Researcher: The target is a dienelactone hydrolase domain-containing protein: MGSDISLTTPDNFKLGAYIAEPAGPPKGAVVVIQEIFGVNSHIREVTDGYAQAGYWAIAPKIFDRIEADIELGYTESDMGTGIELAFQKLDMQQTLADLQVAINEAGKHGKVGVVGYCFGGLLTWLSSCQLEGVAAASSYYGGGVAGQLDNTPKCPVIFHFGELDVHIPMSDVEAVKAAQPDSPVYVYAADHGFNCDHRESYNEAASKLALQRTLDHFASHLTA

The starting nanobody, numbered sequentially, is: QVKLEESGGGLVQAGGSLRLSCAASGSDVRLDLSGWFRQAPGKEREFVADIFFESGRTYYADSVKGRFTIYRDNYKNTVYLQMNSLKPEDTAVYYCNAFSFSAMELYWGQGTQVTVSS

Folding the sequences together gives this model.
């Protein structure tokens, strides 16, 4: 469906990204932010899905700063590796700067929405608050969002959480609701990672409803 | 704020044993994973062992398999590294870490010196 491209950052780094193009003129553009597992087959499939919905879609390979083209699975060994990559080796300020490059590239194709999952859900929230050129954001099961609520978003944001999430307690979800009363917070009868159909935590009903809500959000804010 | 405190390091002769402890305190943030890393002078920090709290599964660097055992005492909120058959090349500062998915934070201890004399 899609292809790989290279983006040149202001410090002359060659950041890889997966892109997927819609069949016709783009309705807008979507930046898809990976989990801790890299831009793997699941993230490419998610990115393809936004192209099928009519958006120019890009998934920047934020781990390329460490090593090009990292793709992990979902074993506990993969999880340990992903945690090291995301939280020891990656620099958060550099990661946000690299996301800005992807957002700017997407902006050549229309208004830009940002969506992300798990770690990418946190980065989606931070992108909506700290980066330029984001017209809408949809954050999925973002651990750490509740610790970042001193930020103020520059665009409309929606949130998706699982009430059965073994990692993110409902007290965090309630904190997000309290701090962001004008931002819809959707809660599903599902665990962490409910959108990933490569994992046992996949919940088809939650995944489909959350996707529909994300697409409605993007249609409202990206297609004007 | 989660605080990690290592203890149990010291000087030991080759072939000897030590047990390192990593005690977590200072917050009720749920921890999901904890492990040990080590850094010898002039070298990069390297993985030693980790333990996943939900499953109880453990993983080891090849250089320590069969000699080191990581385990957890849930009641004391403490992770241990039993180090047997120590070699001079095990000499390093040993650091524990822990990760929380709810906070999306990785926490590090200050390190404890292990010195293995020949």
């Amino acid at each position: 469906m899609g292809s790989d491209i290279s983006l040149t950052t202001p410090d002359n780094f060659k950041l890889g990204a997966y892109i997927a193009e819609p069949a016709g003129p783009p309705k807008g553009a979507v930046v898809v932010i990976q989990e801790i597992f890299g831009v793997n087959s699941h993230i490419r499939e998610v990115t393809d899905g936004y192209a099928q919905a009519g958006y120019w879609a890009i998934a920047p390979k934020i781990f390329d700063r460490i090593e090009a083209d990292i793709e992990l699975g979902y074993t506990e060994s993969d999880m340990g590796t992903g945690i090291e990559l995301a939280f020891q080796k990656l620099d958060m300020q550099q990661t946000l700067a690299d996301l800005q490059v992807a957002i700017n590239e997407a902006g050549k194709h229309g208004k830009v929405g940002v969506v992300g999952y798990c770690f990418g859900g946190l980065l989606t929230w931070l992108s909506s608050c700290q980066l330029e050129g984001v017209a809408a954001a949809s954050s999925y099961y973002g651990g750490g969002v509740a610790g970042q609520l001193d930020n103020t978003p520059k665009c409309p944001v929606i949130f998706h959480f699982g009430e059965l999430d073994v990692h993110i307690p409902m007290s965090d979800v309630e904190a997000v609701k309290a701090a962001q009363p004008d931002s819809p917070v959707y809660v599903y009868a599902a665990d962490h990672g409910f959108n990933c159909d490569h994992r046992e935590s996949y919940n088809e009903a939650a995944s489909k409803l959350a996707l529909q809500r994300t697409l409605d959000h993007f249609a409202s804010h990206l297609t004007a | 704020q989660v605080k990690l405190e290592e203890s149990g390091g010291g000087l030991v002769q080759a072939g000897g044993s030590l047990r390192l402890s990593c005690a977590a305190s200072g917050s009720d943030v749920r921890l999901d994973l904890s492990g040990w890393f080590r850094q010898a002078p002039g070298k990069e920090r390297e993985f030693v062992a980790d333990i996943f709290f939900e499953s109880g599964r453990t993983y080891y660097a090849d250089s320590v398999k069969g000699r080191f055992t990581i385990y957890r005492d849930n009641y004391k909120n403490t992770v241990y590294l039993q180090m047997n058959s120590l070699k001079p090349e095990d000499t390093a500062v040993y650091y524990c870490n822990a990760f929380s998915f709810s906070a999306m934070e990785l926490y590090w201890g200050q390190g404890t010196q292990v010195t293995v004399s020949s």

Modeller: All structures and binding outcomes here are computed predictions, not measurements.

Researcher: In the binder's CDR2, Phe52 rests against target Glu76 and Met79. How does swapping phenylalanine 52 to tyrosine alter recognition?

Modeller: Predicted recognition is essentially unchanged. Tyr52 hydrogen-bonds to target Glu76 and contacts His167, but the pose shifts. Binder Arg45 gains a salt bridge to target Glu84, while binder Arg30, Asp32 and Ser55 lose hydrogen bonds. Gains and losses seem to cancel, so the starting design remains our template, the best so far.

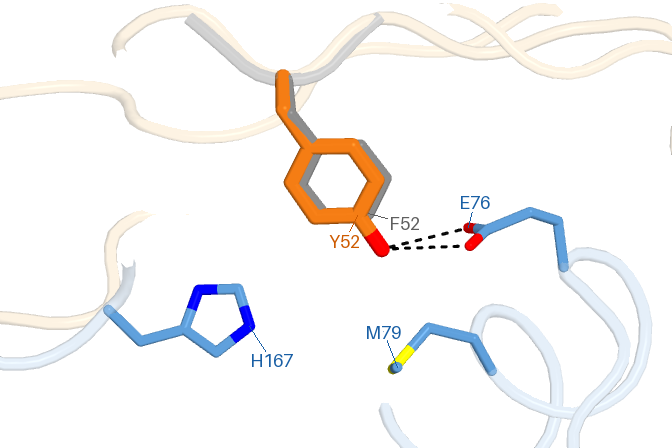
Phenylalanine 52 to tyrosine near target Glu76, Met79 and His167, with the old side chain gray, the new one orange and target residues blue. Throughout, dashed lines are the polar contacts of just the one model drawn; only those that persist from model to model count as bonds in the text.

Researcher: Phe101 in CDR3 nestles among target Ile36, Met79, Ile83 and His167. Would the phenylalanine 101 to serine variant bind less well than the template?

Modeller: Yes, less well, by prediction. Ser101 hydrogen-bonds to target His167 but loses the other contacts. A small polar group probably cannot replace a ring in this greasy pocket.

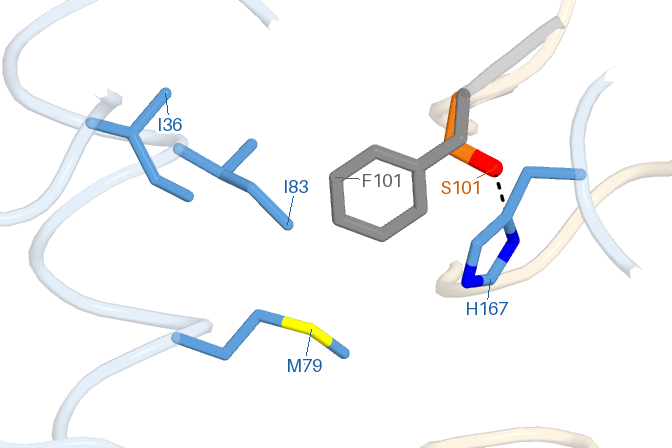
Phenylalanine 101 to serine, with target Ile36, Met79, Ile83 and His167.

Researcher: Ala103 in CDR3 only grazes target Gly144. Would alanine 103 to valine be an upgrade?

Modeller: No, a predicted downgrade. Valine grazes the same glycine, so the contacts don't explain the loss.

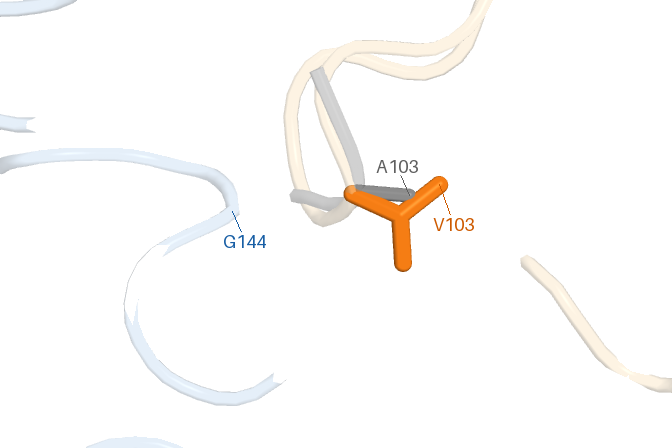
Alanine 103 to valine beside target Gly144.

Researcher: Arg57 in CDR2 lies against target Glu76. What does arginine 57 to histidine do to recognition?

Modeller: Modelled recognition improves. His57 keeps that contact and adds a hydrogen bond to the glutamate, perhaps because its compact ring holds a donor in a better position. This variant becomes the template.

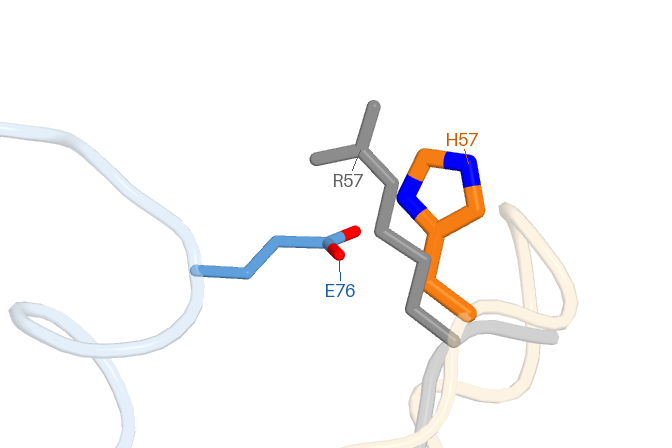
Arginine 57 to histidine beside target Glu76.

Researcher: Would histidine 57 to phenylalanine, replacing that partner of target Glu76, weaken binding?

Modeller: Yes, predicted binding is far weaker. The nanobody adopts a different pose, with Phe57 against target Val166 and His167. Unlike arginine and histidine, phenylalanine has no polar group to offer the glutamate, which may be why.

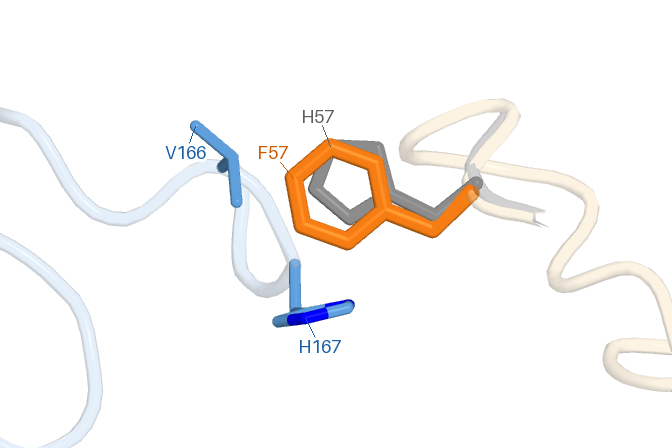
Histidine 57 to phenylalanine, with target Val166 and His167.

Researcher: Binder Asp32 hydrogen-bonds to target His167, Phe52 contacts target Glu76 and Met79, and Phe99 covers target Ile83 and Phe87. Suppose we combine aspartate 32 to histidine, phenylalanine 52 to arginine and phenylalanine 99 to isoleucine. Is that an upgrade?

Modeller: No, a large computed downgrade, with no reliable pose. Disturbing so many contacts together may be too much, but no single swap can be blamed.

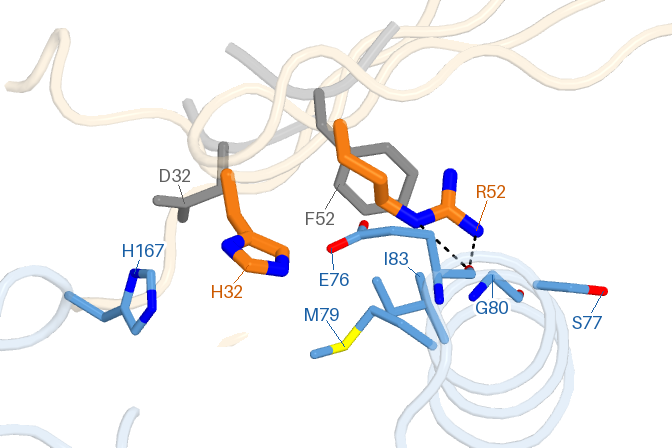
Phenylalanine 52 to arginine and aspartate 32 to histidine, near target Glu76, Met79 and His167.

Researcher: Met104 in CDR3 reaches in among target Phe87, Cys118, Leu122, Gly143 and Gly144. How does methionine 104 to tyrosine affect recognition?

Modeller: It worsens sharply in the prediction. Tyr104 contacts target Phe87 and Phe119 instead, and binder Asp32, Ser55 and Tyr59 lose their hydrogen bonds. The recess probably suits a slim, flexible chain better than a rigid ring.

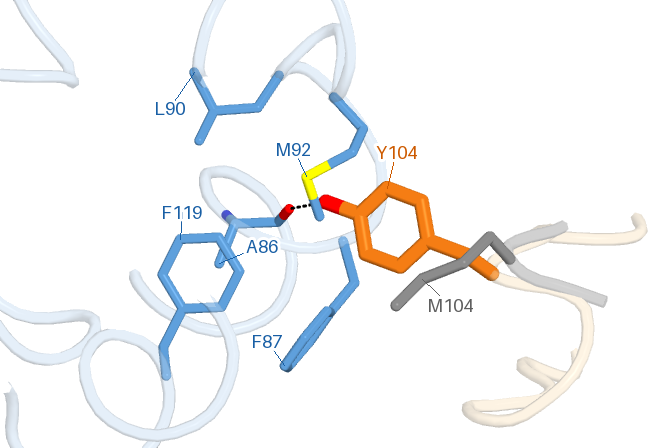
Methionine 104 to tyrosine, with target Phe87 and Phe119.

Researcher: Ser55 in CDR2 hydrogen-bonds to target Glu76. Would the serine 55 to aspartate variant bind less well?

Modeller: Yes, it is expected to bind much less well. Asp55 makes no lasting target contact, and binder Tyr59 loses its own bond to that glutamate. Replacing a donor with a negative charge likely repels the acid.

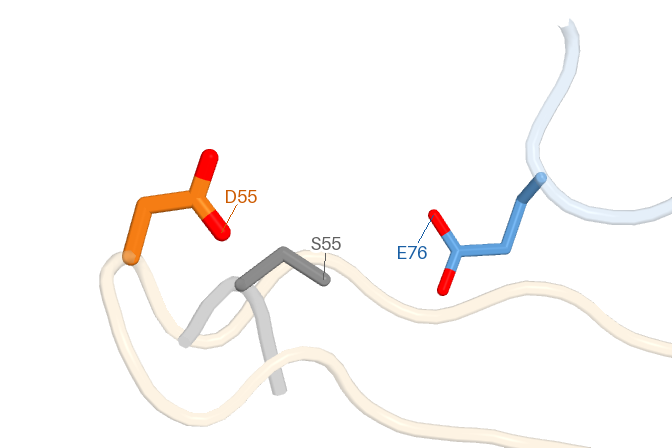
Serine 55 to aspartate near target Glu76.

Researcher: Back to binder Ala103 and its light touch on target Gly144. Is alanine 103 to arginine an upgrade?

Modeller: Yes, a predicted upgrade, and it joins the template. Arg103 only brushes target Gly144 and Gly147, while binder Phe37 gains contact with target Gln88. Positive charge may suit this acidic target in a way valine cannot, though the contacts don't establish that.

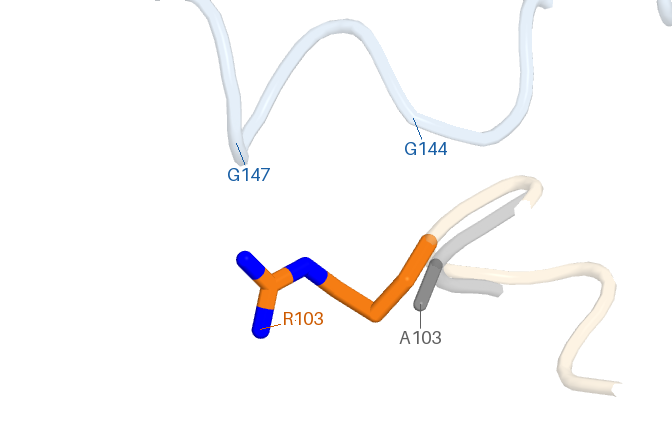
Alanine 103 to arginine beside target Gly144 and Gly147.

Researcher: Binder Phe52 still sits against target Glu76 and Met79. How does phenylalanine 52 to tryptophan change recognition?

Modeller: Computed recognition stays about the same, so phenylalanine remains. Tryptophan meets the same partners. Together with the tyrosine result, this suggests room for various aromatic rings without a reward for size.

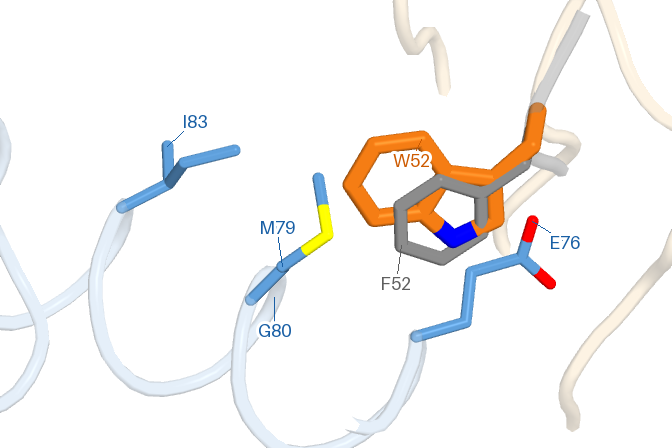
Phenylalanine 52 to tryptophan, with target Glu76, Met79, Gly80 and Ile83.

Researcher: Binder Asp28 has no stable target contact, Leu33 skims target Ile83, and Glu54 skims target Val166. Would combining aspartate 28 to threonine, leucine 33 to arginine and glutamate 54 to arginine weaken binding?

Modeller: No, it is predicted to bind better, and all three enter the template. Arg54 lies against target Val166 and hydrogen-bonds to its backbone. Arg33 brushes target Gly80 and Ile83, Thr28 stays uninvolved, and binder Phe37 loses its contact with target Gln88. The new bond or the more positive charge could help, but the credit belongs to the set.

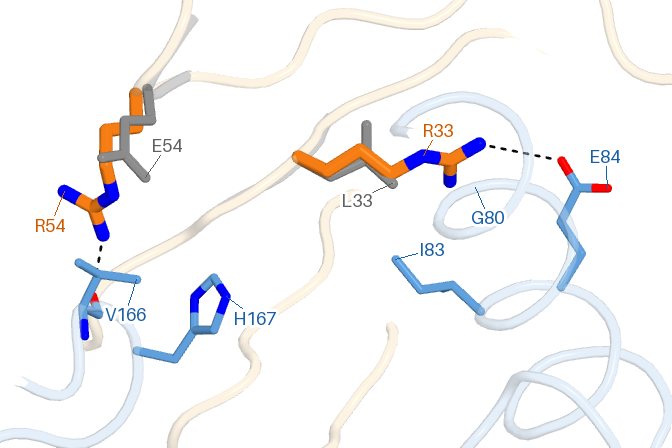
Glutamate 54 to arginine and leucine 33 to arginine, near target Gly80, Ile83 and Val166.

Researcher: Binder Asp32 bonds to target His167, while binder Phe99 and Phe101 cover the patch around target Ile83. Would aspartate 32 to threonine, phenylalanine 99 to tyrosine and phenylalanine 101 to tryptophan together be an upgrade?

Modeller: No, a steep predicted downgrade, and no convincing pose emerges. Larger rings may crowd the patch, or threonine may fail to hold the histidine. This variant cannot separate those possibilities.

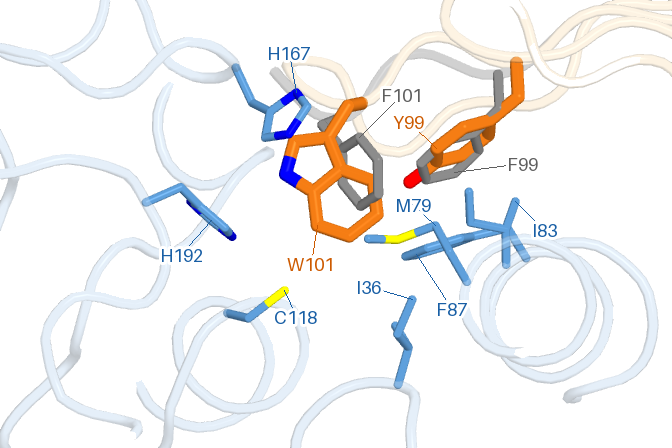
Phenylalanine 101 to tryptophan and phenylalanine 99 to tyrosine, near target Ile36, Met79, Ile83, Phe87 and His167.

Researcher: Tyr59 in CDR2 leans on target Glu76 and hydrogen-bonds to it. How does tyrosine 59 to arginine alter recognition?

Modeller: Modelled recognition is largely unchanged. Arg59 turns toward target Ser77 and Gly80, hydrogen-bonding to Thr81 and forming a salt bridge with Glu84. However, binder His57 loses its bond to target Glu76, binder Phe101 loses target Ile36, and binder Asp50 comes near the like-charged Glu84. It looks like an even trade, and tyrosine stays.

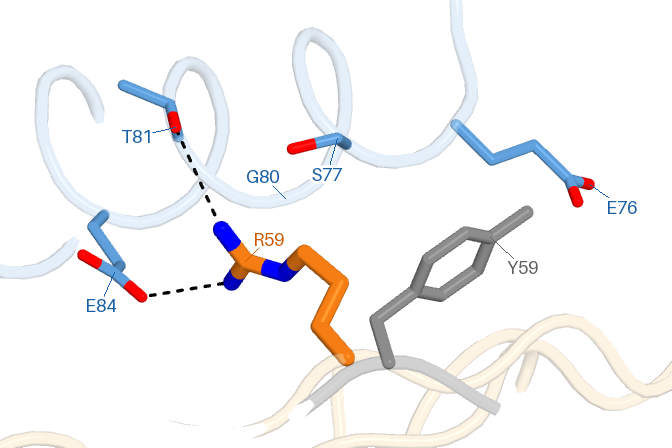
Tyrosine 59 to arginine, with target Glu76, Ser77, Gly80, Thr81 and Glu84.

Researcher: Arg30 in CDR1 hydrogen-bonds to the backbone of target Val166. Would the arginine 30 to lysine variant bind less well?

Modeller: No, about as well, by prediction. Lysine keeps that bond, although binder Arg54 loses its own. Either positive donor seems adequate, and the template keeps arginine.

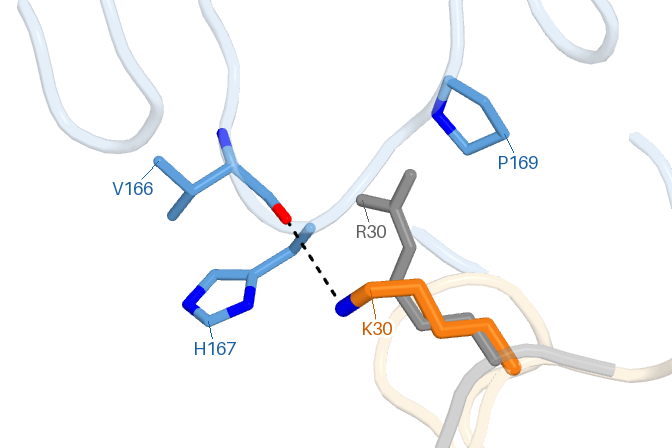
Arginine 30 to lysine near target Val166, His167 and Pro169.

Researcher: Phe99 in CDR3 lies across target Ile83 and Phe87. Would phenylalanine 99 to glycine be an upgrade?

Modeller: No, a major predicted downgrade, without a dependable pose. Glycine probably leaves that hydrophobic surface uncovered and may also loosen the loop.

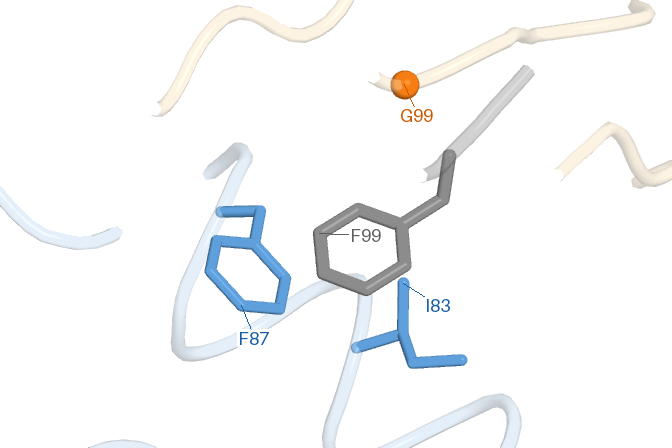
Phenylalanine 99 to glycine, with target Ile83 and Phe87.

Researcher: Which design comes out best overall?

Modeller: The template carrying Thr28, Arg33, Arg54, His57 and Arg103. It has a confidently modelled interface and is predicted to bind far better than the start: QVKLEESGGGLVQAGGSLRLSCAASGSTVRLDRSGWFRQAPGKEREFVADIFFRSGHTYYADSVKGRFTIYRDNYKNTVYLQMNSLKPEDTAVYYCNAFSFSRMELYWGQGTQVTVSS

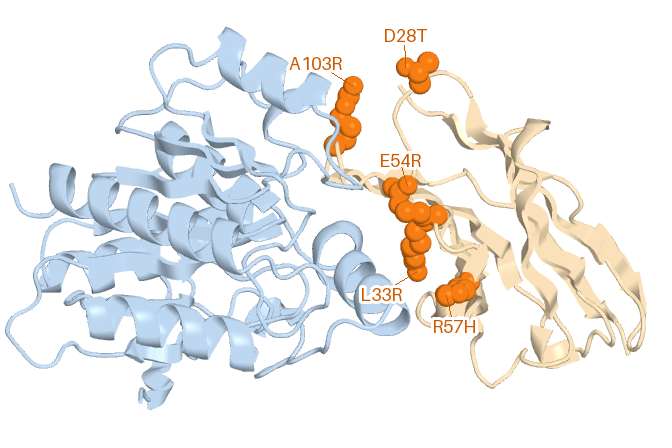
The final complex, with the target pale blue, the binder pale orange and side chains that differ from the start as orange spheres.

Researcher: What does this target want from a binder?

Modeller: The predictions favor a hydrophobic CDR3 core bordered by hydrogen bonds. Binder Phe99 and Phe101 cover the patch around target Ile83, and flexible Met104 fills the recess by target Cys118 and Leu122. Binder Leu106 and Trp108 rest on target Gln88, and the binder's Ser102 backbone bonds to target Gly144, though those positions go unvaried.

Around target Glu76, the predictions favor donors at binder positions 55, 57 and 59, with an aromatic ring at 52. Positive donors at binder positions 30 and 54 meet the backbone of target Val166, binder Asp32 pairs with target His167, and arginine is preferred at binder position 103.

In the binder, they argue against an acid at 55, phenylalanine at 57, tiny side chains at 99 or 101, valine at 103 and tyrosine at 104.